Point mutations in a nanobody designed against proteasome assembly chaperone 3

The target was proteasome assembly chaperone 3, with the sequence: MESKPLVISKQKTEVVCGVPTQVVCTAFSSHILVVVTQFGKMGTLVSLEPCNVANDISKPVLTTKVLLGQDEPLIHVFAKNLVAFVSQEAGNRAVLLAMAVKDKSMEGLKALKEVIRVCQVW

The starting binder was a nanobody with the sequence: QVQLQESGGGLVQPGGSLRLSCAASGFTFSDSFMYWVRQAPEKGLEWVSTILPNSGNKYYKDSVKGRFTVSRDNAKNTLYLQMNSLKPEDAAQYYCATVLLRGGPFTLYRGQGTQVTVSS

Folding the sequences together gives this model.
């Protein structure tokens, strides 16, 4: 019997702080892809990976890297706050976040997390 | 071995068209999202376009929206970029790229690129 891998994906468009925002979540065997985009843009790509650091922490620490786009501290903080729960709930799977989001306020962050939860594929 | 090979670049006049191709092997192309990025001399790598595994999800940098079209053929493991109404500022080395998790950290893979030159 020949079978193909299933890629599970959900998406939703909601208005977040007045801006139409599309979220796409896709589950792969090794990681979760999360897309958060406004106006069809995708300028920033951040990886979030659990790792056991050399300081003997028994629980994984999420390490972030900006793979494409401007690398600045706000991007790392926003990415962790936005999708750390995805990694935790997905059994510490790595998360790849592709985003173009103008408003990085706490109110925007809360709204975006709710849309990501509607798109849960883990 | 992950391999990405771009082709289809060349010299065109302003307003002309080119179609870039990227042949992919060594990973499950149909499950990957793919990037087109470009680099002009003495500049950093610039994002141009993204296509998710679902061919209906396509994204573009503002300056190319309406002129460039990304597409993929999963049966041929090939990514395409149709470039119309080319401008001098589009001249660059164009790369296809993907991000894979192969038992280690996420790694961005790209090909050797194909040169697009727009001469006036």
């Amino acid at each position: 019997m020949e079978s193909k891998p299933l890629v599970i994906s959900k998406q939703k468009t909601e208005v977040v702080c007045g801006v139409p925002t599309q979220v796409v979540c896709t589950a792969f065997s090794s990681h979760i892809l999360v897309v958060v985009t406004q106006f069809g843009k995708m300028g920033t790509l951040v990886s979030l990976e659990p790792c056991n650091v050399a300081n003997d922490i028994s629980k994984p620490v999420l390490t972030t890297k900006v793979l494409l786009g401007q690398d600045e501290p706000l991007i790392h903080v926003f990415a962790k706050n936005l999708v750390a729960f995805v990694s935790q709930e997905a059994g510490n799977r790595a998360v790849l976040l592709a985003m173009a989001v103008k408003d990085k306020s706490m109110e925007g962050l809360k709204a975006l997390k709710e849309v990501i939860r509607v798109c849960q594929v883990w | 071995q992950v391999q990405l090979q771009e082709s289809g670049g060349g010299l065109v006049q302003p307003g002309g068209s080119l179609r870039l191709s990227c042949a992919a092997s060594g990973f499950t192309f149909s499950d990957s999202f793919m990037y087109w990025v470009r680099q002009a001399p003495e500049k950093g790598l610039e994002w141009v376009s993204t296509i998710l595994p679902n061919s209906g999800n396509k994204y573009y940098k503002d300056s190319v929206k309406g002129r460039f079209t990304v597409s993929r053929d999963n049966a041929k493991n090939t990514l395409y970029l149709q470039m119309n109404s080319l401008k001098p500022e589009d001249a660059a080395q164009y790369y296809c790229a993907t991000v894979l998790l192969r038992g280690g950290p996420f790694t961005l893979y790209r090909g050797q690129g194909t040169q697009v030159t727009v001469s006036s």

All structures and effects on binding described here were computed, and none was measured.

The first mutant changed F to D at position 33, in CDR1 (numbering is sequential along each chain), and the prediction was a probable loss in affinity. Binder F33 had rested against target L33, L45 and L96, whereas the aspartate reached only L33. A short, charged side chain was presumably a poor partner for these leucines, covering less of their surface and being costly to remove from water. The starting design was retained.

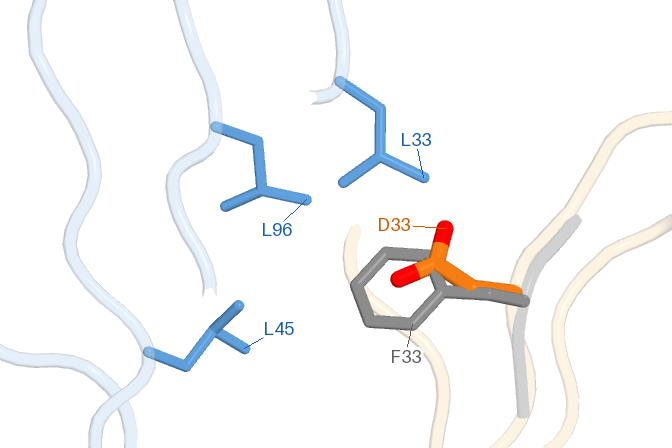
F to D at position 33, with the old side chain in gray, the new one in orange, and target L33, L45 and L96 in blue. Dashes in these pictures mark polar contacts in a single prediction; a bond that most other predictions lack is treated as absent in the text.

Mutating L to F at position 101, in CDR3, was predicted to favor complex formation. The leucine had contacted only target S30, while the phenylalanine kept that contact and extended to target H31 and A94. Its broad, flat ring probably covered these loop residues more fully than a branched aliphatic chain could. This mutant became the best design so far.

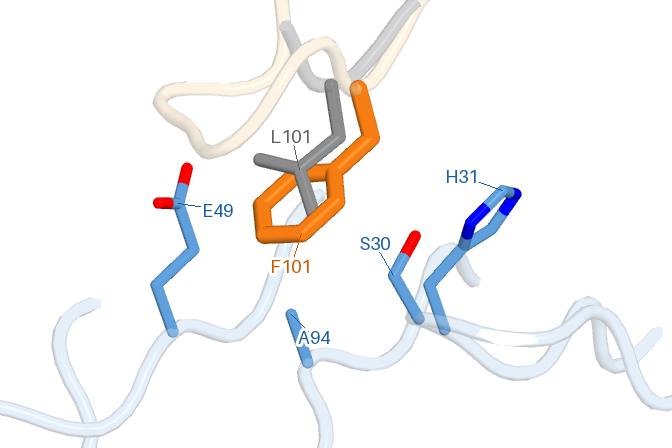
L to F at position 101, shown with target S30, H31, E49 and A94.

The substitution of F to T at position 101 reduced predicted affinity for the target. Threonine only grazed target S30 and gave up the ring's contacts with H31 and A94. Nearby, binder F106 also lost contact with target V95. The small polar side chain appeared too short to span this site, and F101 was kept.

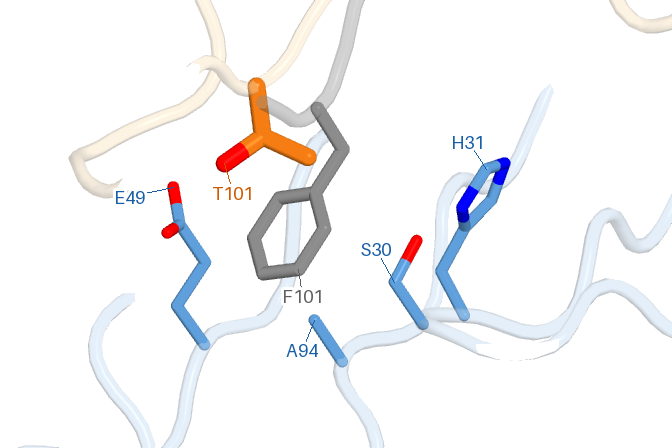
F to T at position 101, shown with target S30, H31, E49 and A94.

When F to Y at position 106 was introduced in CDR3, the modelled complex was much weaker. Binder F106 had sat among target H31, S47, E49, A94, V95 and L96, with its backbone hydrogen-bonded to E49. The mutant could not be placed reliably on the target, so its contacts were unknown. Since tyrosine adds only a hydroxyl, one possible reading was that the pocket had little room beyond a plain phenyl ring. The mutation was discarded.

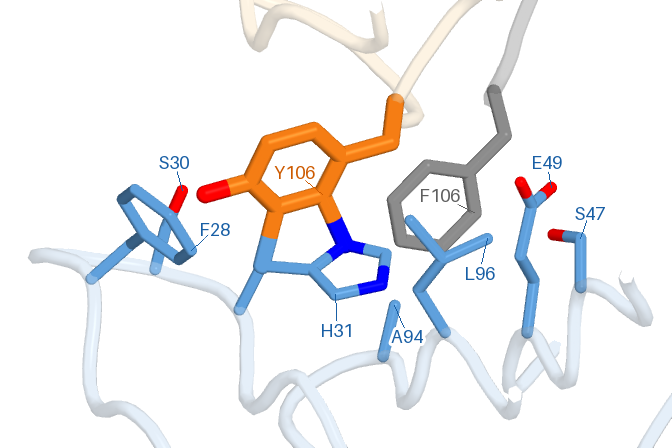
F to Y at position 106, shown with target F28, S30, H31, S47, E49, A94 and L96.

For L to F at position 108, also in CDR3, the calculations pointed to a loss in affinity. In the best design so far, binder L108 lay against target L67, but the phenylalanine made only glancing contact with it. Extra hydrophobic bulk thus brought no extra packing, perhaps because the rigid ring could not adopt the leucine's orientation. L108 stayed in place.

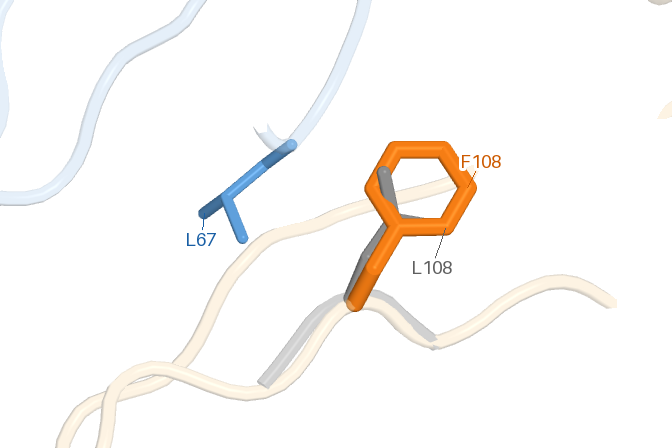
L to F at position 108, shown with target L67.

Changing N to R at position 57, in CDR2, was predicted to strongly disfavor complex formation. Binder N57 had formed a hydrogen bond to target Q11. Arginine also bonded to Q11, and it added both a hydrogen bond and packing with target Q22, so the contacts did not explain the result. Confining a long, charged side chain might have cost more than these interactions returned. The asparagine was kept.

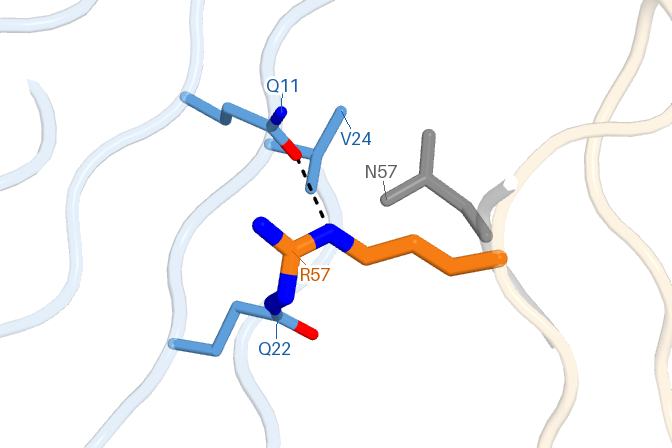
N to R at position 57, shown with target Q11, Q22 and V24.

The mutation of Y to R at position 35, in CDR1, sharply reduced computed affinity. Binder Y35 had leaned on target L45 and L68, and no dependable binding geometry emerged for the arginine mutant. Replacing an aromatic ring with a charged group beside these leucines plausibly disrupted a hydrophobic part of the interface. The design continued with Y35.

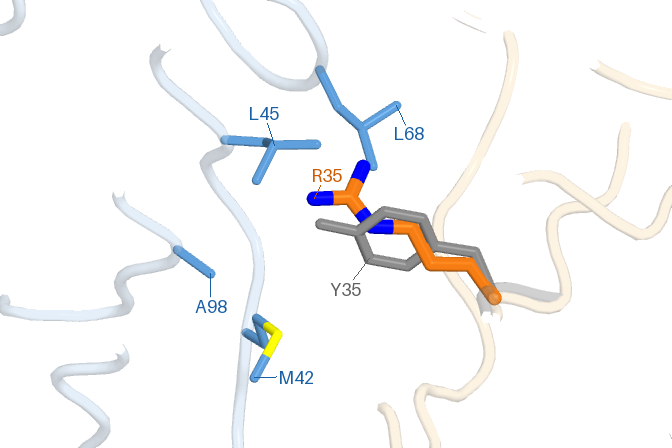
Y to R at position 35, with the mutant laid onto the earlier design's pose beside target M42, L45, L68 and A98.

With L to W at position 52, in CDR2, the predicted complex was far weaker. Binder L52 had nestled against V24 and V35 on the target's strands, while the mutant's placement was too uncertain to assign contacts. Both side chains are hydrophobic, so size and shape were the likelier problem, with the indole probably too large for the space over the valines. L52 was retained.

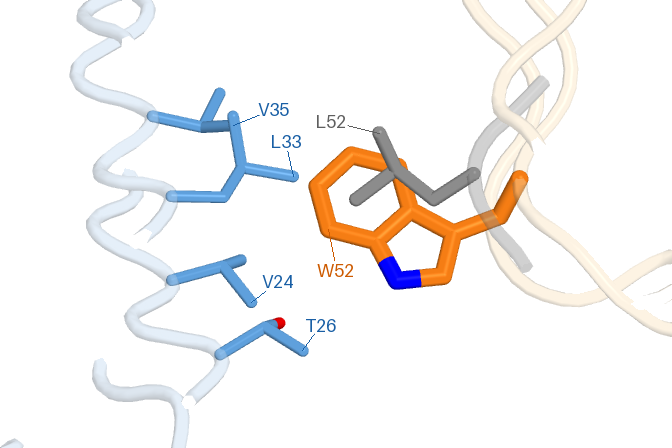
L to W at position 52, shown with target V24, T26, L33 and V35.

The prediction for Y to T at position 59, in CDR2, was a large loss in affinity. Binder Y59 had hydrogen-bonded to target Q22 while lying across T37, G40 and M42, whereas threonine made no lasting contact with the target. Elsewhere, binder F33 and V99 lost their contacts with target L45, and binder Y35 lost its contact with target L68. Removing the ring therefore seemed to unsettle the interface well beyond its own site, and the mutant was set aside.

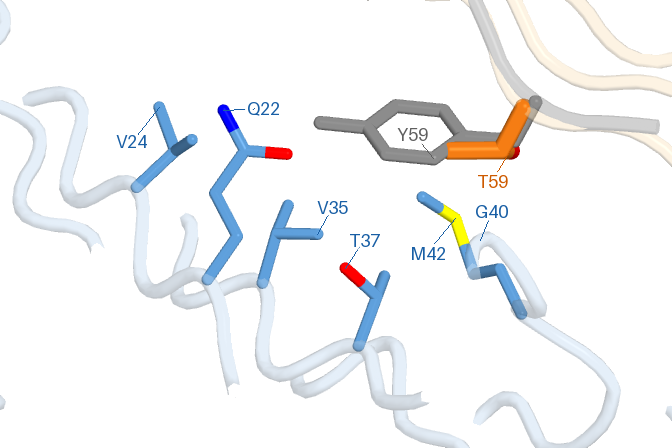
Y to T at position 59, shown with target Q22, V24, V35, T37, G40 and M42.

In the modelling, P to R at position 105, in CDR3, favored complex formation. The proline had only brushed target E49 and K65, and the arginine made similarly marginal contact with E49 alone, while binder V99 lost its packing against target L45. These contacts did not account for the gain. Attraction between the positive arginine and the negative target E49 was one possibility, and release of the proline's constraint on the loop was another. The mutant, carrying F101 and R105, became the best design so far.

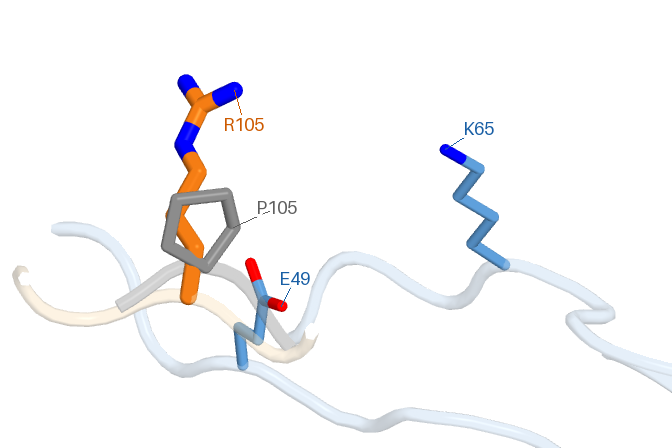
P to R at position 105, shown with target E49 and K65.

The substitution of D to Y at position 31, in CDR1, was roughly neutral with respect to predicted affinity. Binder D31 had contacted target F28, and the tyrosine instead contacted target L6. One contact was apparently traded for another of similar value, despite the considerable change in size and charge. The best design so far kept D31.

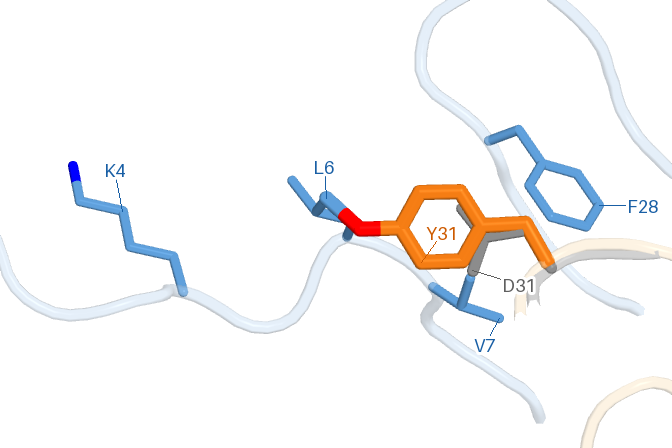
D to Y at position 31, shown with target K4, L6, V7 and F28.

When F to W at position 106 was introduced, the computed complex was much weaker. Tryptophan preserved the phenylalanine's contacts with target H31, S47, E49, A94, V95 and L96, including the backbone hydrogen bond to E49, and added a hydrogen bond to the backbone of V95. Binder F33, D62 and V99 also gained packing against target A98, K41 and L45, respectively. Nothing in these contacts explained the loss. Together with the tyrosine mutant, however, it suggested a pocket sized for phenylalanine, in which a larger ring could be housed only with strain. F106 was retained.

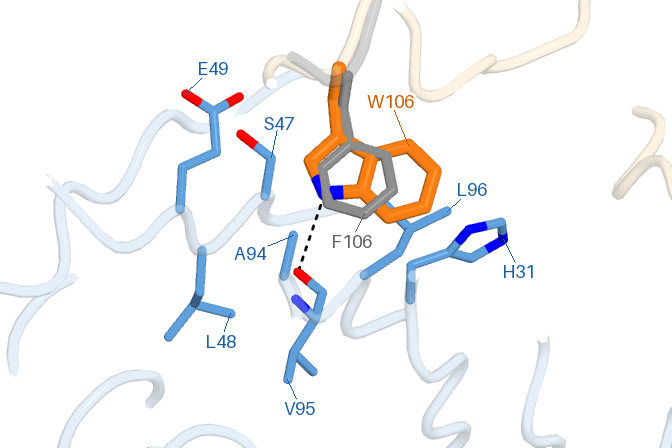
F to W at position 106, shown with target H31, S47, L48, E49, A94, V95 and L96.

For F to V at position 101, the modelling indicated a large drop in affinity. Where binder F101 had spanned target S30, H31 and A94, valine reached only H31. Hydrophobic character alone was evidently insufficient, and the short, branched side chain probably lacked reach, as threonine had. The mutation was not carried forward.

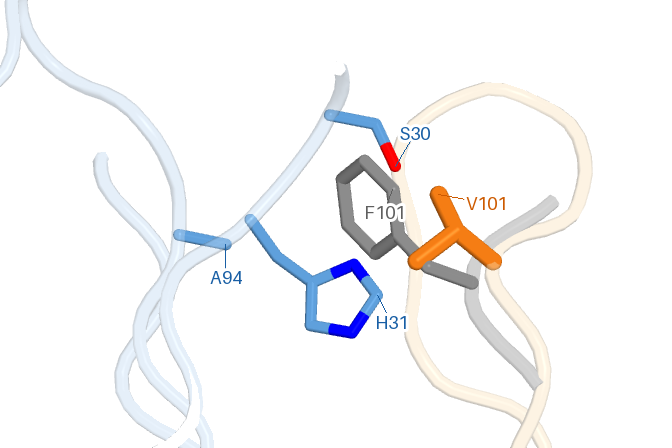
F to V at position 101, shown with target S30, H31 and A94.

Mutating Y to K at position 59 was computed to strongly disfavor complex formation. Lysine still hydrogen-bonded to target Q22 and packed against it, but abandoned the tyrosine's contacts with T37, G40 and M42. Binder V37 and L52 lost contact with target L68 and V35, respectively, and the backbone hydrogen bond between binder Y60 and target G40 disappeared. Alongside the threonine mutant, this suggested that a bond to target Q22 could not replace the ring's packing. Y59 was kept.

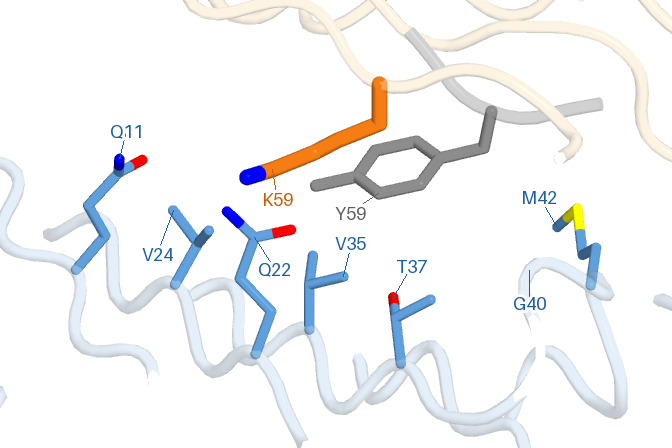
Y to K at position 59, shown with target Q11, Q22, V24, V35, T37, G40 and M42.

The mutation of F to N at position 101 greatly reduced predicted affinity. Asparagine remained near target S30, H31 and A94, but only skimmed the surface that the ring had covered. Leucine, threonine, valine and asparagine had now all fared worse than phenylalanine, consistent with a preference for a large, flat, nonpolar side chain. F101 again remained.

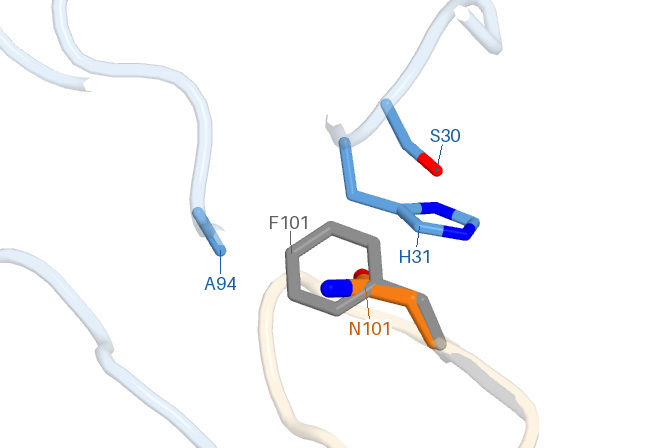
F to N at position 101, shown with target S30, H31 and A94.

With L to V at position 100, in CDR3, the modelled complex was tighter. Neither side chain made persistent contact with the target. Binder V37 and Y59 lost their packing against target L68 and T37, respectively, and binder Y60 lost its backbone hydrogen bond to target G40, so the contacts left the gain unexplained. Valine may have acted indirectly by restricting the loop between binder V99 and F101. The mutation was accepted.

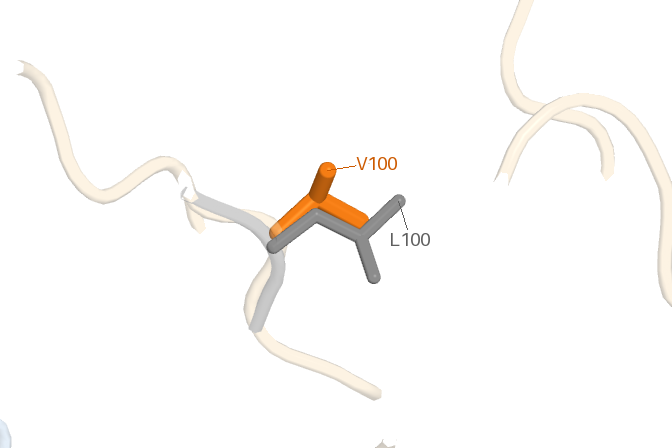
L to V at position 100, with no target residue close enough to be drawn.

The best design overall combined L to V at position 100, L to F at position 101 and P to R at position 105, all in CDR3. It was predicted to bind far better than the starting nanobody, and its interface was modelled with confidence. Its sequence was: QVQLQESGGGLVQPGGSLRLSCAASGFTFSDSFMYWVRQAPEKGLEWVSTILPNSGNKYYKDSVKGRFTVSRDNAKNTLYLQMNSLKPEDAAQYYCATVVFRGGRFTLYRGQGTQVTVSS

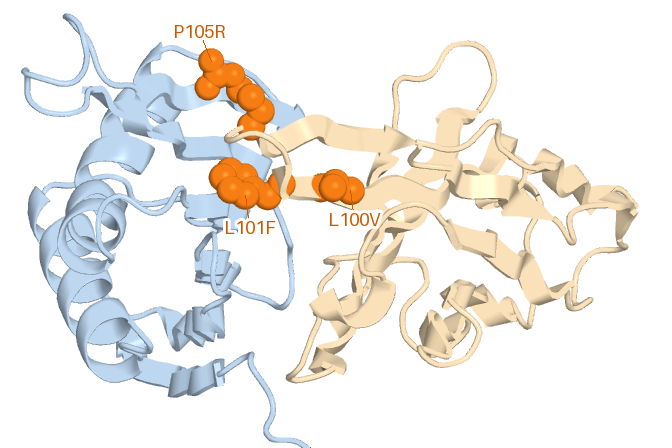
The whole final complex, with the target in pale blue, the binder in pale orange and the side chains that differ from the start as orange spheres.

Overall, the predictions favored a binder that covered the target's hydrophobic strands and neighboring loops with closely fitted side chains. In CDR3, this meant phenylalanine at 106, in the pocket lined by target H31, S47, E49 and A94 to L96, and phenylalanine at 101, across target S30, H31 and A94. Leucine was preferred to phenylalanine at 108. Valine at 100 and arginine at 105 also helped, for reasons that remained uncertain.

In CDR1 and CDR2, the predictions favored aromatic rings at 33 and 35 against target L33, L45 and L68, and leucine at 52 over target V24 and V35. They also favored asparagine at 57, bonded to target Q11, and tyrosine at 59, which paired a hydrogen bond to target Q22 with packing on G40 and M42. Position 31 accepted either aspartate or tyrosine. Binder W47 against target K41 and M42, binder V99 against target L67 and L96, and a salt bridge from binder D62 to target K41 were also part of the final interface, but these positions were not varied.

The changes to avoid, according to the predictions, were charged residues facing the target's leucines at binder positions 33 and 35, loss of the ring at 59 or 101, and larger side chains at 52, 57, 106 or 108, even where they appeared to add hydrogen bonds.